Q: A tyrosine, with its broad ring and polar tip, sits on a helix of our target, a STAS domain-containing protein from Tateyamaria. The target sequence is: MTEQILLPSRLDAKELSAFAPRLTRACSGGQVHLDASNVTHMGALAAQLIIAAARAQYAQGGTLEISAISDRAGRQLAMMGLTPEHLSEGAP

The starting antibody Fv is: VH: QVQLVQSGAEVKKPGSSVKVSCKASGYTSTSRPFHWVRQAPGQGLEWIGVIFTGTGYTAYNQKFKGRATITADKSTSTAYMELSSLRSEDTAVYYCARLVASSNNPGALIPVWGQGTLVTVSS VL: QIQLTQSPSSLSASVGDRVTITCSASSSVNFIYWYQQKPGKAPKAWIYKTSNLQSGVPSRFSGSGSGTDYTLTISSLQPEDFATYYCQQHDGYIWTFGGGTKVEIK

How should I read its variants?

A: Every structure and binding effect here is computed, not measured. Each variant is made from and compared with the reference, the best design so far. Binder residues are marked heavy or light and numbered sequentially along each chain; unmarked residues are the target's.

Q: What do heavy Thr55→Ile, heavy Leu109→Ser and light Ile94→Ser do together?

A: The starting design has no reliable pose, so the original contacts are unknown. The variant scores below it. Its placement is also uncertain, leaving no structural explanation.

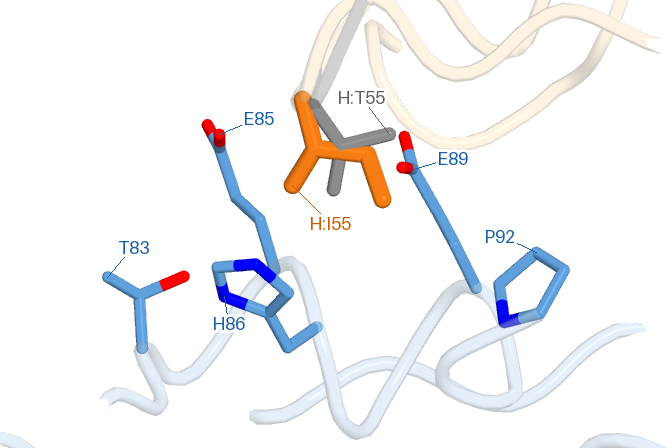
Heavy Thr55→Ile near His86 and Glu89, with the old binder laid onto the new pose, the old side chain gray, the new one orange and target residues blue. The close-ups each come from a single predicted structure, whose polar contacts are dashed; only those that persist from model to model count as bonds in the text.

Q: And heavy Tyr57→Trp, in CDR-H2?

A: The tyrosine's partners are likewise unknown. Predicted affinity falls, and with the pose still unsettled, contacts cannot say why.

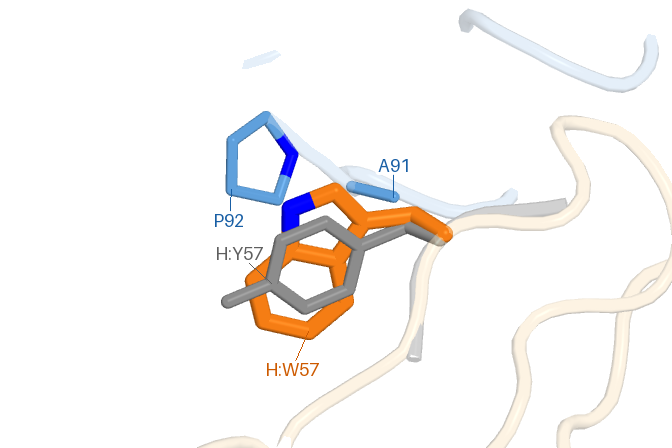
Heavy Tyr57→Trp beside Ala91 and Pro92.

Q: What about heavy Leu109→His, in CDR-H3?

A: The leucine has no dependable contacts to compare. By the model, this variant is less likely to bind, and it too lacks a clear placement.

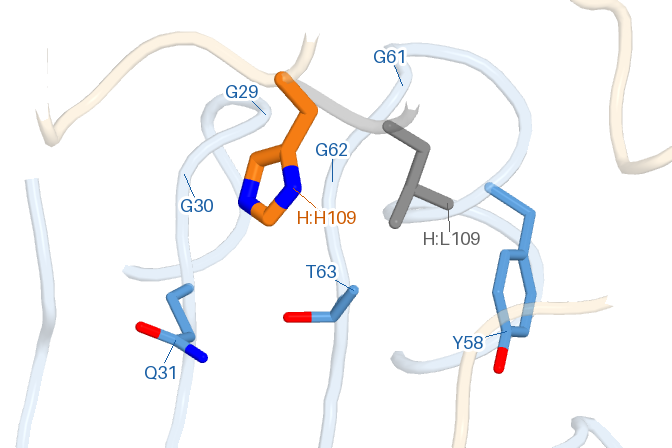
Heavy Leu109→His near Tyr58, Gly61 and Thr63.

Q: How does heavy Leu99→Glu fare, in the same loop?

A: This leucine cannot be placed against the target either. The variant scores above the start and becomes the reference. A pose is now discernible, yet the glutamate makes no consistent target contact. It may help indirectly, perhaps by changing how CDR-H3 sits.

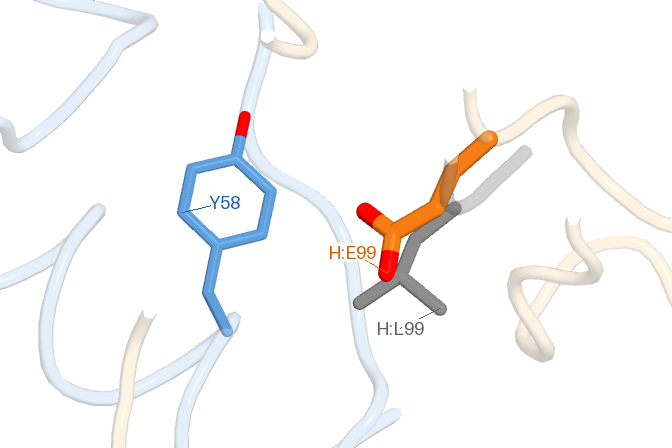
Heavy Leu99→Glu with the target's Tyr58.

Q: What happens with heavy Arg32→Val, in CDR-H1?

A: The arginine lies against Tyr58, the helix tyrosine. Predicted affinity falls, and the pose becomes uncertain again. Valine is probably too short to reach the ring as arginine does.

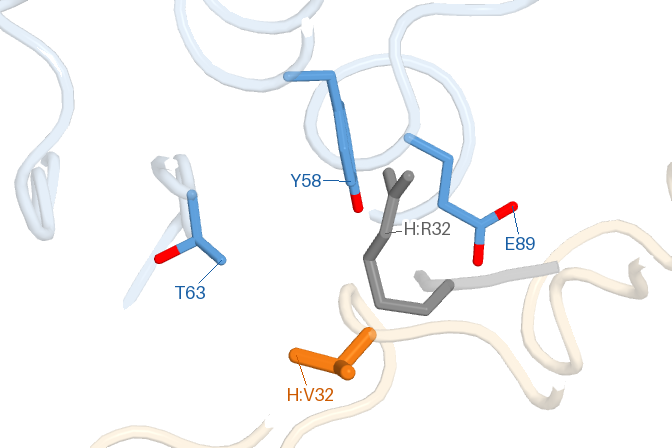
Heavy Arg32→Val near Tyr58, Thr63 and Glu89.

Q: And heavy Thr55→Ser, in CDR-H2?

A: The threonine rests on His86 and hydrogen-bonds to Glu89 through both backbone and side chain. Predicted affinity rises, so the edit is kept. Serine preserves those contacts and adds a backbone hydrogen bond to His86. Bonds also form from heavy Ser29 to Glu65 and from the heavy Gly54 backbone to Glu85. Dropping the methyl while keeping the hydroxyl may let the loop settle closer to this helix.

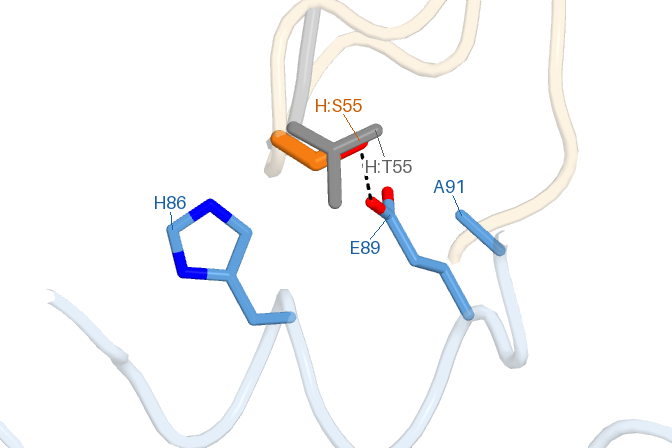
Heavy Thr55→Ser beside His86, Glu89 and Ala91.

Q: What does heavy Phe52→Trp do, in that loop?

A: The phenylalanine sits against Glu89 and Ala91. The variant scores below the reference. Tryptophan keeps Glu89 but trades Ala91 for Tyr58, suggesting that the larger ring cannot sit the same way.

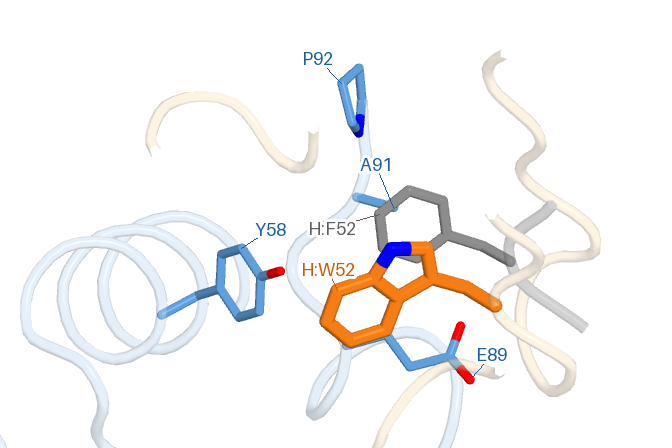
Heavy Phe52→Trp among Tyr58, Glu89 and Ala91.

Q: How about heavy Thr30→Ser, heavy Ser31→Leu and heavy Leu109→Phe?

A: Heavy Thr30 grazes Thr63 and Glu65, heavy Ser31 meets Glu89, and heavy Leu109 leans on Tyr58 and Thr63. The model finds binding less likely. The new serine and leucine make only glancing contacts, while phenylalanine lies over Gly61, Gly62 and Thr63. Hydrogen bonds to Glu65 and Glu85 vanish, possibly outweighing new ones to Gly62 and Glu89, but no single edit can be blamed.

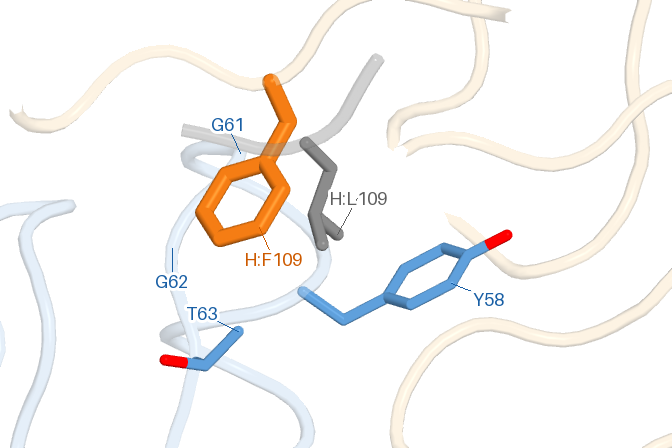
Heavy Leu109→Phe near Tyr58, Gly61, Gly62 and Thr63.

Q: And heavy Ser31→Arg with heavy Phe52→Glu and heavy Tyr57→Asn?

A: The serine touches Glu89, the phenylalanine Glu89 and Ala91, and the tyrosine Pro92. Predicted affinity falls sharply, and no reliable pose remains. Removing two aromatic rings and placing an acid near Glu89 are plausible causes, though they cannot be separated.

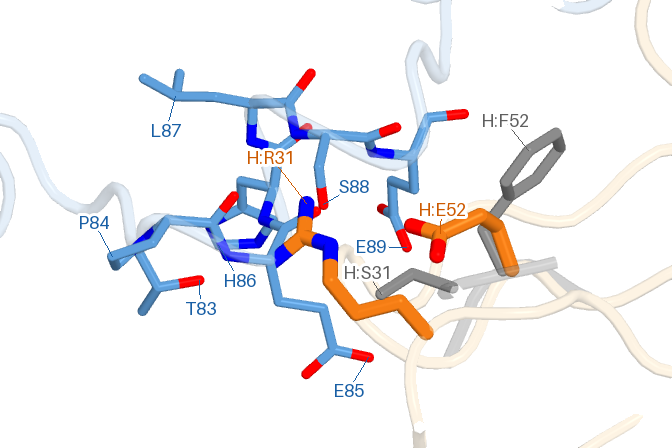
Heavy Ser31→Arg and heavy Phe52→Glu near Glu85 and Glu89, with the variant laid onto the earlier design's pose.

Q: What of light Tyr93→Arg, in CDR-L3?

A: The tyrosine contacts Pro92, the last residue of the target chain. This variant scores above the reference and replaces it. Arginine contacts the same proline, so packing does not explain the gain. Its positive charge might suit this acidic end of the target.

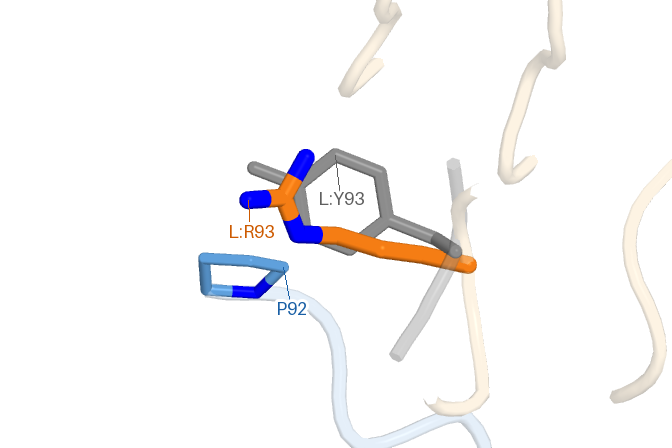
Light Tyr93→Arg beside Pro92.

Q: What does heavy Arg32→Val do on this reference?

A: The arginine still rests on Tyr58. The variant scores far below the reference. Valine finds no lasting contact, and heavy Thr53 loses its hydrogen bond to Glu85. The long side chain probably helps hold this pose.

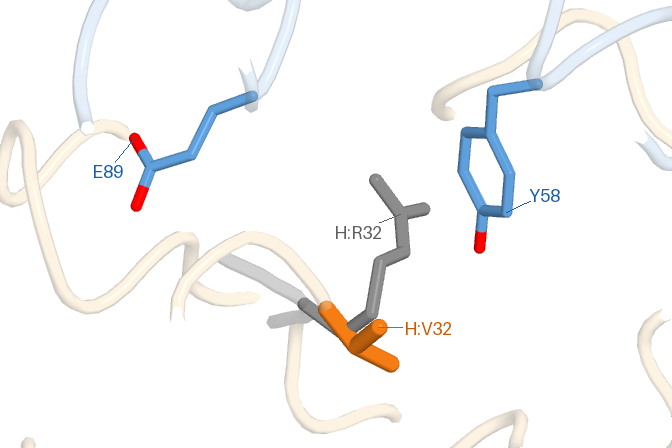
Heavy Arg32→Val with Tyr58 and Glu89.

Q: And heavy Thr53→His?

A: This CDR-H2 threonine hydrogen-bonds to Glu85. Binding becomes less likely, by the model. Histidine only brushes Glu85 and Glu89, presumably because its ring cannot reproduce the small hydroxyl's geometry.

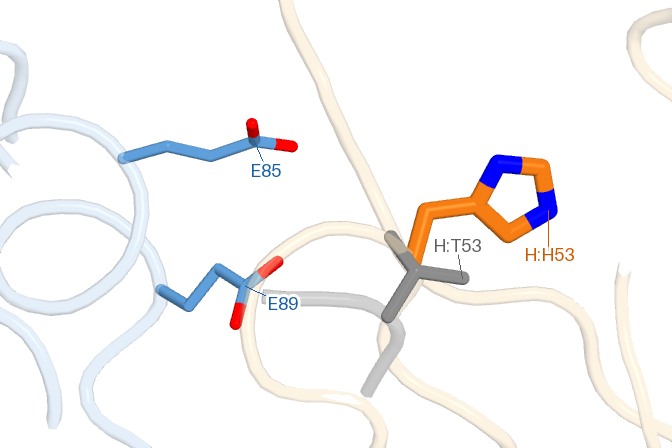
Heavy Thr53→His beside Glu85 and Glu89.

Q: What comes of heavy Ser29→Thr, heavy Ser31→Asp and heavy Leu109→Ala?

A: In this reference, heavy Ser29 skims Glu65, heavy Ser31 lightly touches Tyr58, Glu85, Ser88 and Glu89, and heavy Leu109 presses on Tyr58 and Thr63. Predicted affinity falls steeply, and the binder can no longer be placed with confidence. Aspartate may repel the glutamates, and alanine may give up the leucine's packing; their shares are unknown.

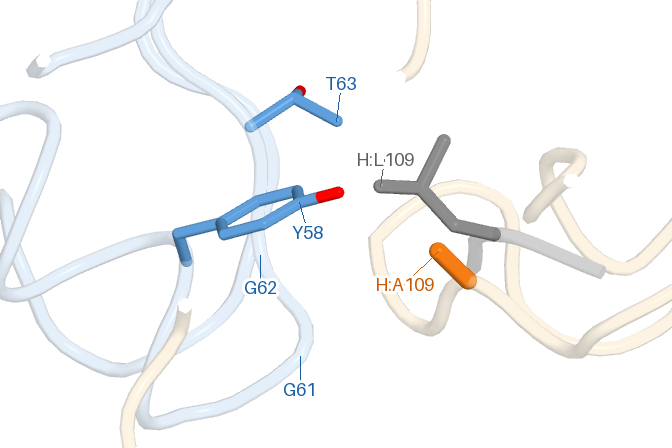
Heavy Leu109→Ala near Tyr58 and Thr63.

Q: How about heavy Gly54→Ala, heavy Ala108→Gly and light Trp95→His?

A: The glycine's backbone hydrogen-bonds to Glu89, while the other two, in CDR-H3 and CDR-L3, have no regular target partner. Predicted affinity rises, and all three edits carry forward.

The pose shifts. Heavy Ala54 keeps the backbone bond and nestles against Glu85, His86 and Glu89. Heavy Gly108 grazes Tyr58, which now hydrogen-bonds to light His95 and heavy Glu99. Heavy Phe52 exchanges Ala91 for Tyr58, heavy Arg32 leaves that ring, and heavy Thr53 loses its bond to Glu85. The smaller residues may make room for Tyr58 to meet polar partners while the added methyl improves packing, but no edit earns the credit alone.

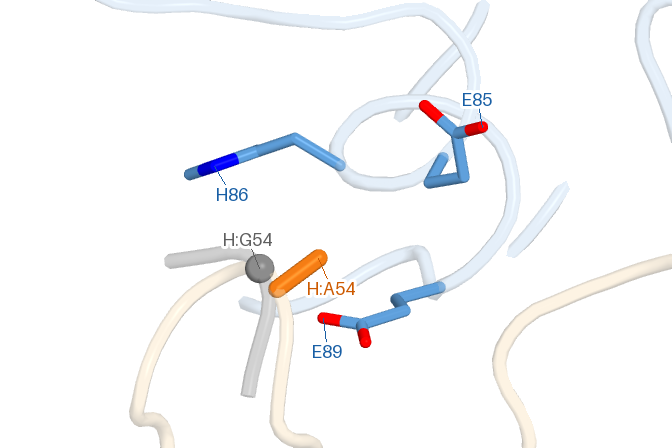
Heavy Gly54→Ala beside Glu85, His86 and Glu89.

Q: What does heavy Phe52→Tyr do?

A: The phenylalanine now lies against Tyr58 and Glu89. The variant scores below the reference. The new tyrosine retains only Glu89, and light His90 loses contact with Ala59. The added hydroxyl may push the ring out of position.

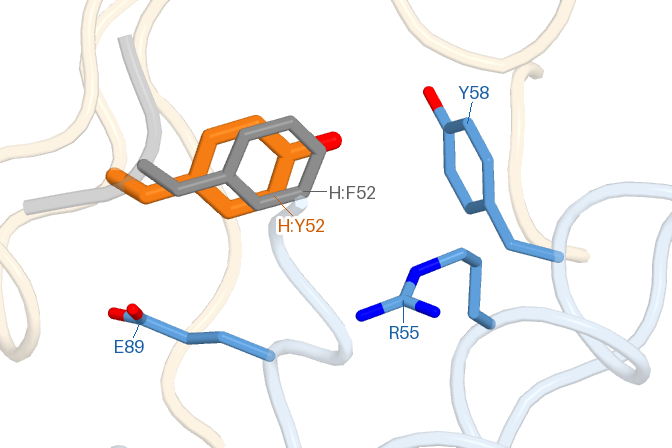
Heavy Phe52→Tyr near Arg55, Tyr58 and Glu89.

Q: And heavy Phe52→Arg?

A: Starting from the same contacts with Tyr58 and Glu89, predicted affinity falls. Arginine keeps both and hydrogen-bonds to the Glu89 backbone, and heavy Ser31 gains packing against Glu89, but light His90 again parts from Ala59. The extra bond apparently cannot replace the fit of a compact, nonpolar ring.

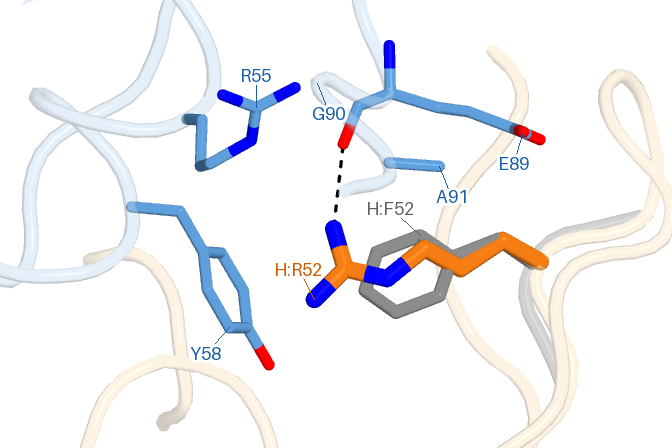
Heavy Phe52→Arg among Arg55, Tyr58 and Glu89.

Q: Which design is best overall?

A: The one combining heavy Gly54→Ala, heavy Thr55→Ser, heavy Leu99→Glu, heavy Ala108→Gly, light Tyr93→Arg and light Trp95→His. It scores far above the start, with a confidently predicted interface. Its sequence is: VH: QVQLVQSGAEVKKPGSSVKVSCKASGYTSTSRPFHWVRQAPGQGLEWIGVIFTASGYTAYNQKFKGRATITADKSTSTAYMELSSLRSEDTAVYYCAREVASSNNPGGLIPVWGQGTLVTVSS VL: QIQLTQSPSSLSASVGDRVTITCSASSSVNFIYWYQQKPGKAPKAWIYKTSNLQSGVPSRFSGSGSGTDYTLTISSLQPEDFATYYCQQHDGRIHTFGGGTKVEIK

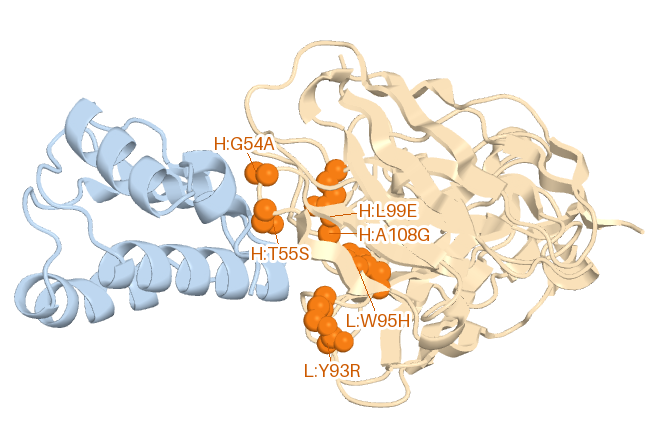
The whole final complex, with the target pale blue, the binder pale orange and side chains that differ from the start as orange spheres.

Q: What does this target want from a binder?

A: The predictions favor a grip on Tyr58 and Glu89, bridged by phenylalanine at heavy 52. Tyr58 takes hydrogen bonds from heavy Glu99 and light His95, and packing from light His90. Glu89 suits small hydroxyls at heavy 31 and 55, plus the backbone of heavy 53 to 55, where side chains stay compact. Around them, heavy Tyr57 covers Ala91 and Pro92, heavy Pro106, heavy Gly107 and light Phe31 meet Gly61, and light Lys49 bonds to the target's backbone.

The predictions disfavor tryptophan, tyrosine or arginine at heavy 52 and, on earlier references, valine at heavy 32, tryptophan at heavy 57 and histidine at heavy 53 or 109. Acids facing Glu85 and Glu89 also look risky, though that evidence comes only from combined edits.